Biochemist: The target is a HepT-like domain-containing protein from Cyanophyceae.

Target sequence: MKIVLDQIDSIPEIASSPALASYINDFYKGCERISEVVAVTLDESLPQGKNWHQLLLNQVANTGDDRPPLWSQSLFLELDQYRKFRHLVLHTYSVDLDAKRVQELAYNLEPVFLKIKEDIVIFNAWLADASFQE

Starting minibinder: DDDDFSEEDFEEALERIRHSDPEQFARMMRSDGNGEYVEAAIRYLRRLGRENKGAFARLLAALLLRLLDEREDDERRERRRRRR

Predicted starting complex, target first:
């Protein structure tokens, strides 16, 4: 899929910082939904409280009782940057976002997405093996 | 046992829900695009999971792939909406 690549030269022209920030936030929201599914179905526990977004990402990036990490350590570090950015955008009245930071996150979306696909493939291989060893 | 995981496994799980829990299936069909079918699938997995770990693993793996595929489709739709 080449959605972002089709628009690379046009990103600064097509999107203002608020619109690009919205796209980045939607990207992370989708990753968080995947994390929630793993936490609910395998760990049977979701974190609560005002820090739950951070706790959820940490939870699924660590070994659970009966499962390996969902996200590799390298991907966790990238996703944590998107989580922090989303938190800042959602809790700030000012939309005077650092345009350089917004563009860095947007530019890195495709490599991060490919890493997400890789980690899900690895996790699903574990699911298949674990289910037949019992 | 069959140990292949595919999108066909997810469709089979949806068909089981249609037969065994028609009210849940109807709710999933009315609520597409906002994640409510994910909630229905999670509930089905929880009922299934402890008695049949093989089926649980296959359905969970298929759900994760479906969520990944939805993200690719959403990105295509977002790109089209931004065009003038």
């Amino acid at each position: 899929m080449k959605i972002v690549l089709d628009q690379i030269d046009s990103i600064p022209e097509i999107a203002s910082s608020p619109a690009l920030a919205s796209y980045i936030n939607d990207f992370y929201k989708g990753c968080e939904r995947i994390s929630e599914v793993v936490a609910v179905t395998l760990d049977e526990s979701l974190p609560q409280g005002k820090n739950w977004h951070q706790l959820l990402l940490n939870q699924v990036a660590n070994t659970g009782d009966d499962r390996p990490p969902l996200w590799s350590q390298s991907l966790f570090l990238e996703l944590d940057q998107y989580r922090k950015f989303r938190h800042l955008v959602l809790h700030t009245y000012s939309v005077d976002l650092d345009a350089k930071r917004v563009q860095e996150l947007a530019y890195n979306l495709e490599p991060v997405f490919l890493k997400i696909k890789e980690d899900i493939v690895i996790f699903n291989a574990w699911l298949a093996d674990a289910s037949f060893q019992e | 046992d069959d140990d292949d995981f595919s999108e066909e496994d997810f469709e089979e799980a949806l068909e089981r829900i249609r037969h065994s829990d028609p009210e849940q299936f109807a709710r999933m069909m009315r609520s597409d695009g906002n994640g409510e079918y994910v909630e229905a699938a999670i509930r089905y997995l929880r009922r299934l999971g402890r008695e049949n770990k093989g089926a649980f693993a296959r359905l969970l793996a298929a759900l994760l792939l479906r969520l990944l595929d939805e993200r690719e489709d959403d990105e295509r739709r977002e790109r089209r909406r931004r065009r003038r």

Structural biologist: All the structures and binding effects here are computed rather than measured.

Biochemist: Does D3N/L67Y push the binder's predicted affinity up or down?

Structural biologist: Down, sharply. L67, on binder helix 4, rests against target R33 and I34, while loop residue D3 has no lasting contact. The variant cannot be placed reliably on the target. A bulky tyrosine may not fit where leucine does, though the two changes aren't separated. The starting design remains the baseline.

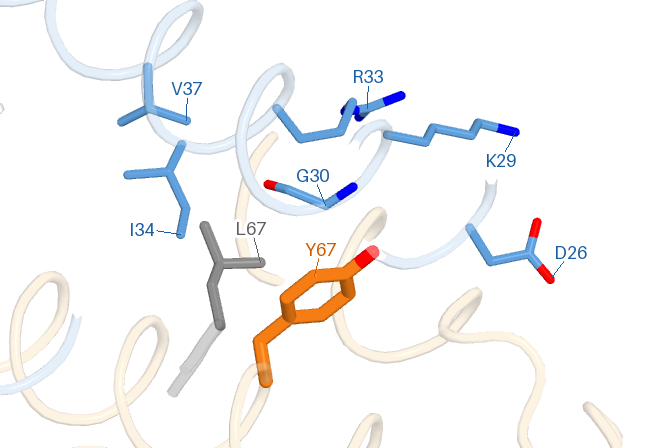
L67Y near target R33 and I34, with the old side chain gray, the new one orange and target residues blue. Dashes in these pictures mark polar contacts in a single prediction; the text follows the consensus of the predictions, so the two can differ.

Biochemist: Does E72Q/R76E strengthen binding in the model?

Structural biologist: No, it stays about the same. On helix 4, glutamine 72 still touches target F113 and reaches K2, but gives up glutamate's salt bridge to K117. Position 76, previously free, now pairs with target K2. One charge pair may offset the other. Neither change is kept.

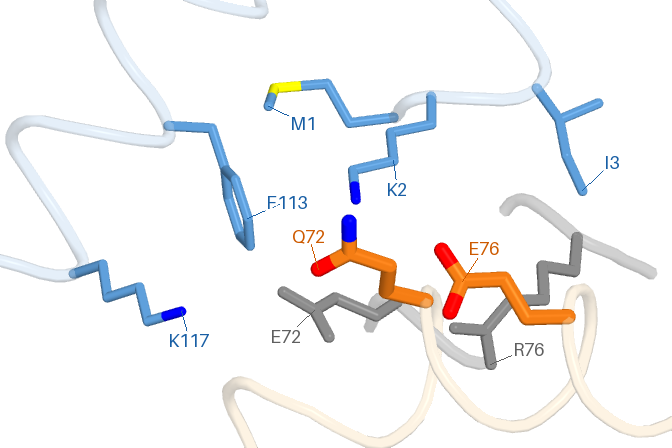
E72Q/R76E with target K2, F113 and K117.

Biochemist: Predicted gain, loss or no change from L65Q/R80Q?

Structural biologist: Gain. Both sit on helix 4. L65 only grazes target I120 and N124, glutamine grazes just N124, and position 80 stays clear of the target. Elsewhere, binder R50 gains a hydrogen bond to the backbone of target L42. The changed residues' own contacts don't explain the improvement, but this becomes the baseline.

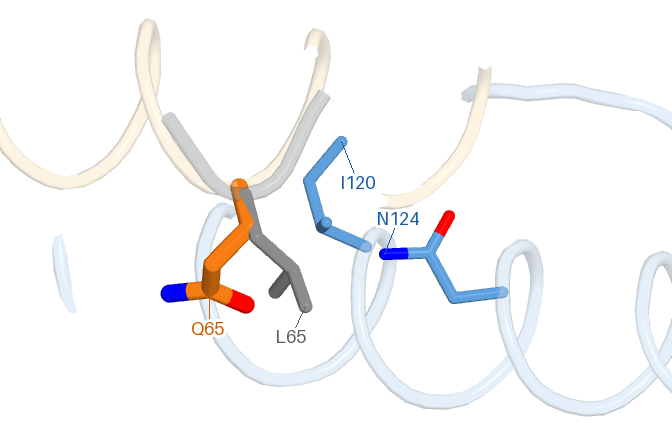
L65Q beside target I120 and N124.

Biochemist: If I introduce I42Y/R50T, what is expected to happen to binding?

Structural biologist: It decreases. On helix 3, I42 lies against target T41, whereas tyrosine meets V37 and V40 instead. Threonine 50 loses arginine's backbone hydrogen bond, and binder V38 parts from target R33. Either change could be responsible, and both are dropped.

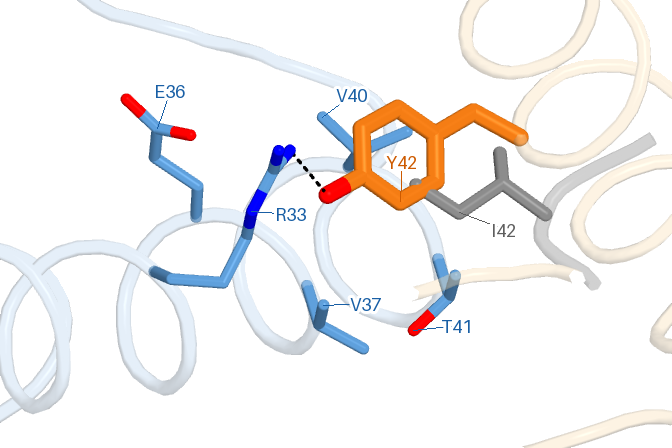
I42Y with target V37, V40 and T41.

Biochemist: Suppose someone swaps in L64F/L68R. Is that a predicted upgrade?

Structural biologist: No, more of a wash, though the binder docks differently. On helix 4, L64 contacts target V37, V38 and F123, and L68 contacts target F113, K117 and I120. Phenylalanine 64 moves onto L68's old patch, plus I116. Arginine 68 keeps F113 but sits near the like charge of K117. The ring may be covering for the lost leucine. The baseline stands.

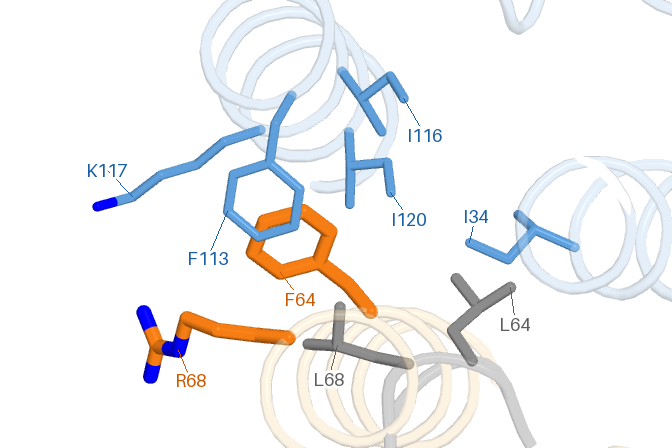
L64F/L68R near target F113, I116, K117 and I120, with the old binder laid onto the new pose.

Biochemist: What's your view on E75Q/R82K: predicted affinity up or down?

Structural biologist: Neither, it seems. On helix 4, E75 hydrogen-bonds to target Y23, while glutamine only skims Y23, F27, L109 and F113. Position 82 trades a faint contact with target A106 for faint ones with E13 and L20. The hydrogen bonding appears to contribute little. We keep the baseline.

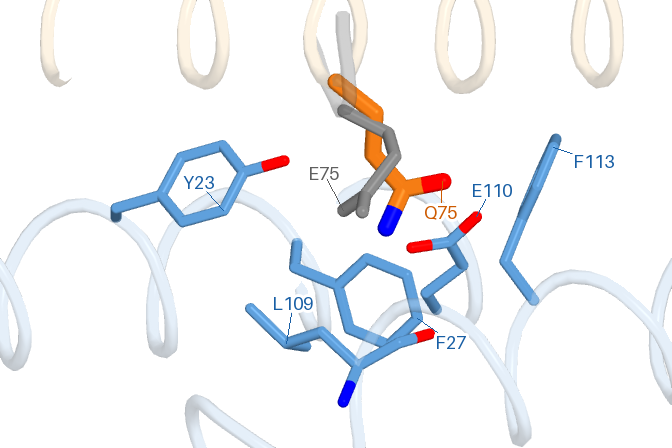
E75Q among target Y23, F27, L109 and F113.

Biochemist: Does A57Y strengthen predicted binding?

Structural biologist: Yes, it does. This helix 4 alanine touches target L127 and F132; tyrosine spreads across L127, A130 and S131. Binder A61 also gains contact with target L127, although binder R50 loses its hydrogen bond. The ring probably covers surface that a methyl group leaves open. This single change joins the baseline.

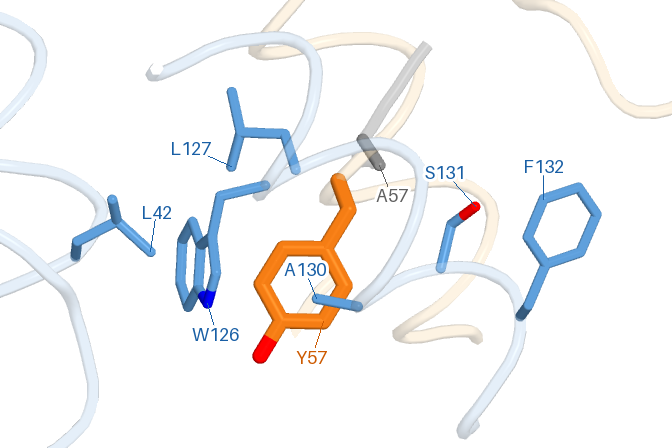
A57Y with target L127, A130, S131 and F132.

Biochemist: Gain, loss or no change in the model from K53R/E78A?

Structural biologist: No change. On helix 4, arginine 53 meets target E134 as lysine does, and alanine 78 meets target Y23 as glutamate does. Binder R71 gains target C31 and binder E75 gains target L109 and E110, while the bridge from binder E72 to target K117 disappears. With both local contacts preserved, a tie is plausible. Neither change carries forward.

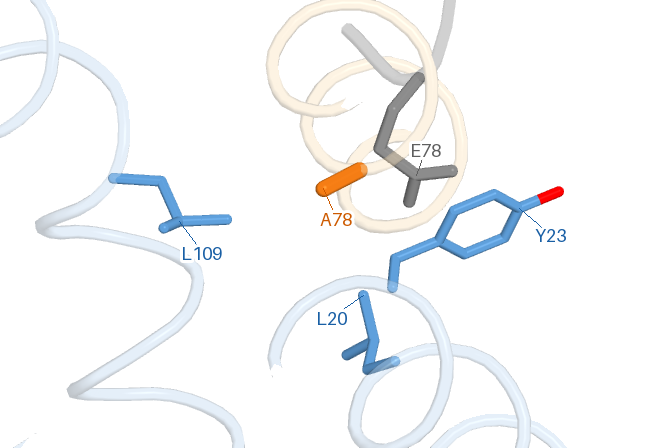
E78A near target L20, Y23 and L109.

Biochemist: Say I introduce G35Y/L67E. What happens to predicted binding?

Structural biologist: It falls steeply. Loop residue G35 brushes target R33, and tyrosine there finds no stable partner. Glutamate 67 retains target I34 but loses leucine's contact with R33, forming no salt bridge in return. A charge against greasy I34 is probably costly, though replacing a loop glycine could hurt too. The baseline holds.

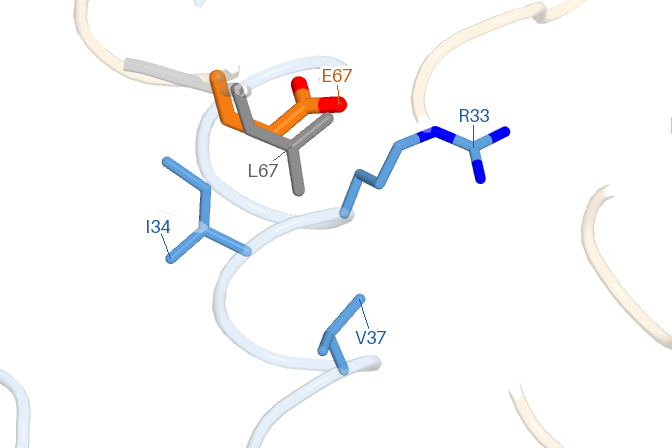
L67E with target R33, I34 and V37.

Biochemist: Would swapping in E39R be an upgrade for modelled binding?

Structural biologist: No, a downgrade. E39, on helix 3, forms a salt bridge with target R33. Arginine makes no lasting contact, and the binder shifts. Reversing the charge presumably turns attraction into repulsion, so E39 stays.

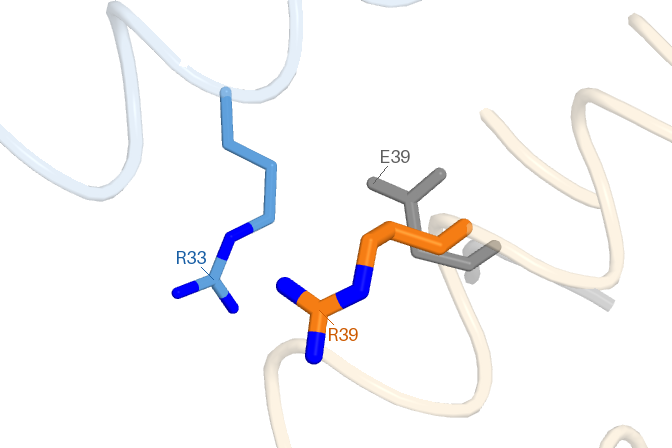
E39R and target R33.

Biochemist: Would you expect L64Y/E72G to move affinity up or down?

Structural biologist: Down, by a lot. Tyrosine 64 keeps target V37, V38 and F123, adds L127 and hydrogen-bonds to T41. Glycine 72 loses the bridge to target K117 and hardly reaches F113. The binder shifts: its R46 and L67 gain target E44 and V37, but its F56 and L60 lose target T41 and L127, respectively. The tyrosine may displace its neighbours, or glycine may loosen the helix. Both are discarded.

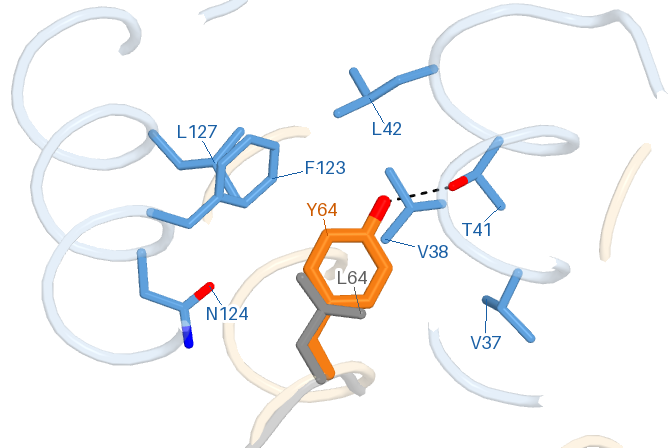
L64Y among target V37, V38, T41, F123 and L127.

Biochemist: Is K53Y/R79H predicted to strengthen binding?

Structural biologist: No, binding gets much weaker. K53 lies against target E134, which tyrosine scarcely reaches. Farther along helix 4, R79 forms a salt bridge with target E110, and histidine loses it. Each change removes a positive charge beside a glutamate, so both may contribute. The baseline is unchanged.

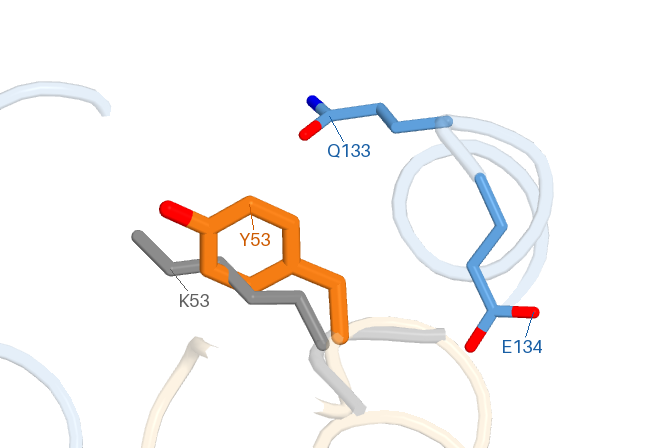
K53Y beside target Q133 and E134.

Biochemist: And E75R/R84Q: computed gain, loss or no change?

Structural biologist: Gain. In this baseline, E75 only grazes target Y23. Arginine hydrogen-bonds to Y23, lies along F27, L109 and F113, and forms a salt bridge with E110. Its long chain and charged tip seem suited to that mixed surface. Position 84, at the binder's tail, is free either way, so the contacts point to E75R without isolating it. Both enter the baseline.

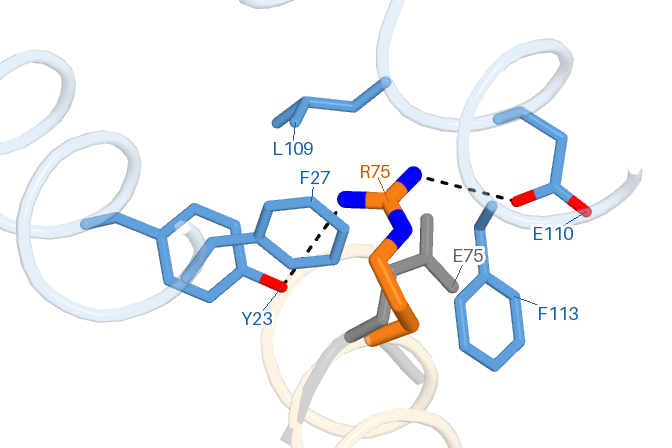
E75R with target Y23, F27, L109, E110 and F113.

Biochemist: If I bring in K53G, what does the model say about binding?

Structural biologist: It decreases greatly. Lysine contacts target E134, but with glycine no dependable docking emerges. Since arginine is tolerated and the tyrosine design fares badly, a long positive side chain seems useful here. Glycine may also destabilize helix 4. K53 stays.

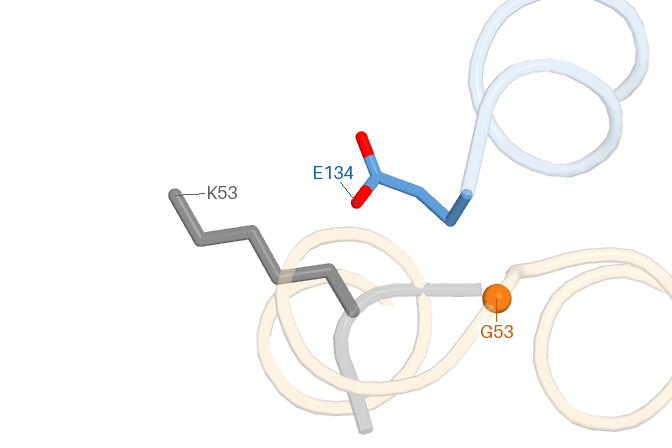
K53G near target E134, with the variant laid onto the earlier design's pose.

Biochemist: Suppose G54R goes in. Is that an upgrade in predicted binding?

Structural biologist: No, roughly a tie. This helix 4 glycine just brushes target S131 and E134. Arginine settles against S131, and binder R46 picks up target V40. There seems to be room at this edge but little to gain, so it isn't adopted.

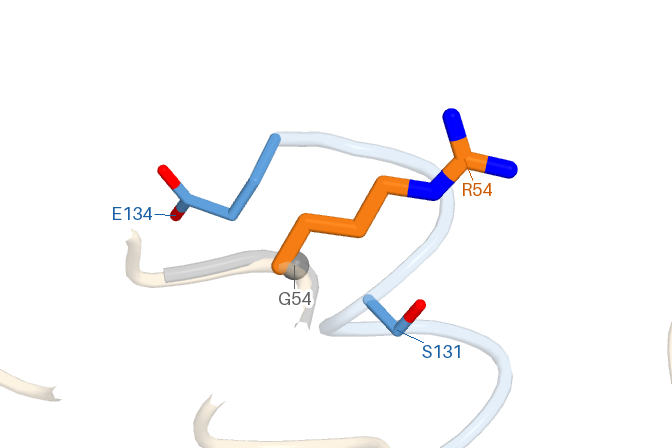
G54R with target S131 and E134.

Biochemist: Does R81I send the computed affinity up or down?

Structural biologist: Down. R81, late in helix 4, leans on target L5, and isoleucine loses that contact. Although more hydrophobic, it is probably too short to reach. R81 is retained.

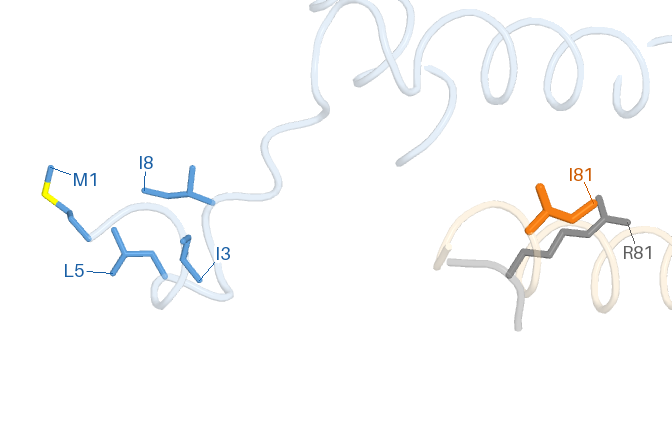
R81I near target I3, L5 and I8.

Biochemist: Does L67A/L68M strengthen modelled binding?

Structural biologist: No, it weakens it considerably. Alanine 67 still touches target I34, and methionine 68 keeps target F113, K117 and I120 while adding I116. However, binder I42 loses target T41, and binder R75 loses its Y23 hydrogen bond and F27 contact. Reshaping these central residues may unsettle distant ones, though I can't apportion the cost. Both leucines remain.

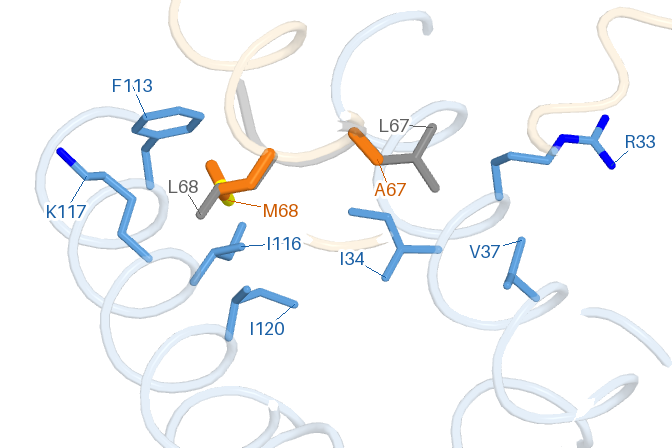
L67A/L68M with target I34, F113, I116, K117 and I120.

Biochemist: Predicted gain, loss or no change from L60I/L68A?

Structural biologist: A large loss. On helix 4, isoleucine 60 keeps target T41 and L127 but loses L42. Alanine 68 only skims target I34, F113 and I120, giving up leucine's close fit. The binder shifts: its R79 gains target D6, but its V38, I42 and Y57 lose target R33, T41 and E134, respectively. An underfilled hydrophobic patch is a likely cause. Neither change is kept.

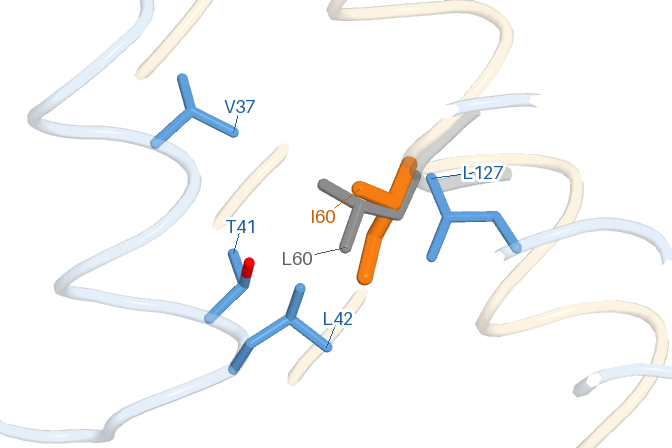
L60I with target T41, L42 and L127.

Biochemist: Which design comes out best overall?

Structural biologist: The one carrying A57Y/L65Q/E75R/R80Q/R84Q. It is predicted to bind far better than the start, with a confidently modelled interface.

Its sequence: DDDDFSEEDFEEALERIRHSDPEQFARMMRSDGNGEYVEAAIRYLRRLGRENKGAFYRLLAALLQRLLDEREDDRRRERQRRRQ

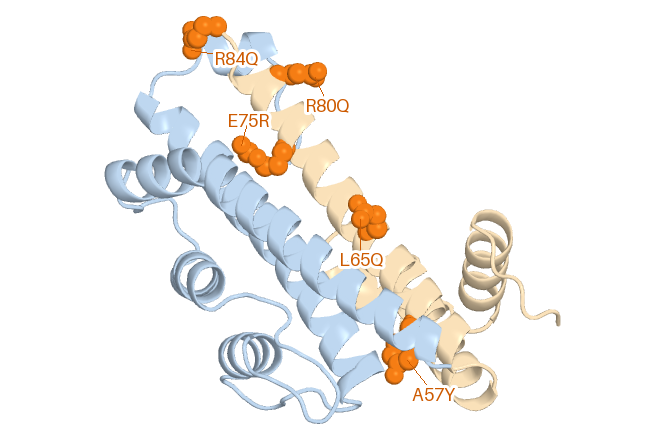
The final complex, with the target pale blue, the binder pale orange and side chains that differ from the start as orange spheres.

Biochemist: So what does this target want from a binder?

Structural biologist: The predictions favor a long helix with a hydrophobic face. Binder F56, L60, L63, L64, L67 and L68 cover target I34, V37, V38, T41, L42, F113, I120, F123 and L127, supported by binder I42 and L45 against target T41. Leucine looks the safest choice at 60, 64, 67 and 68. Every design altering those positions does much worse, apart from one that docks differently, though each includes a second change.

Around that core, the predictions favor tyrosine at binder position 57, over target L127, A130 and S131, and long arginines at 75 and 81, reaching the target's Y23/F27/F113 patch and L5, respectively. They also favor complementary charges: binder K53 or R53 by target E134, binder R75 and R79 by target E110, and binder E39 over arginine near target R33. The bridge to target K117 seems more expendable.

The models argue against shrinking or charging the central leucines, putting glycine at 53, and assuming that a bigger side chain helps simply because it touches more. Its effect on the rest of the interface seems to matter as much.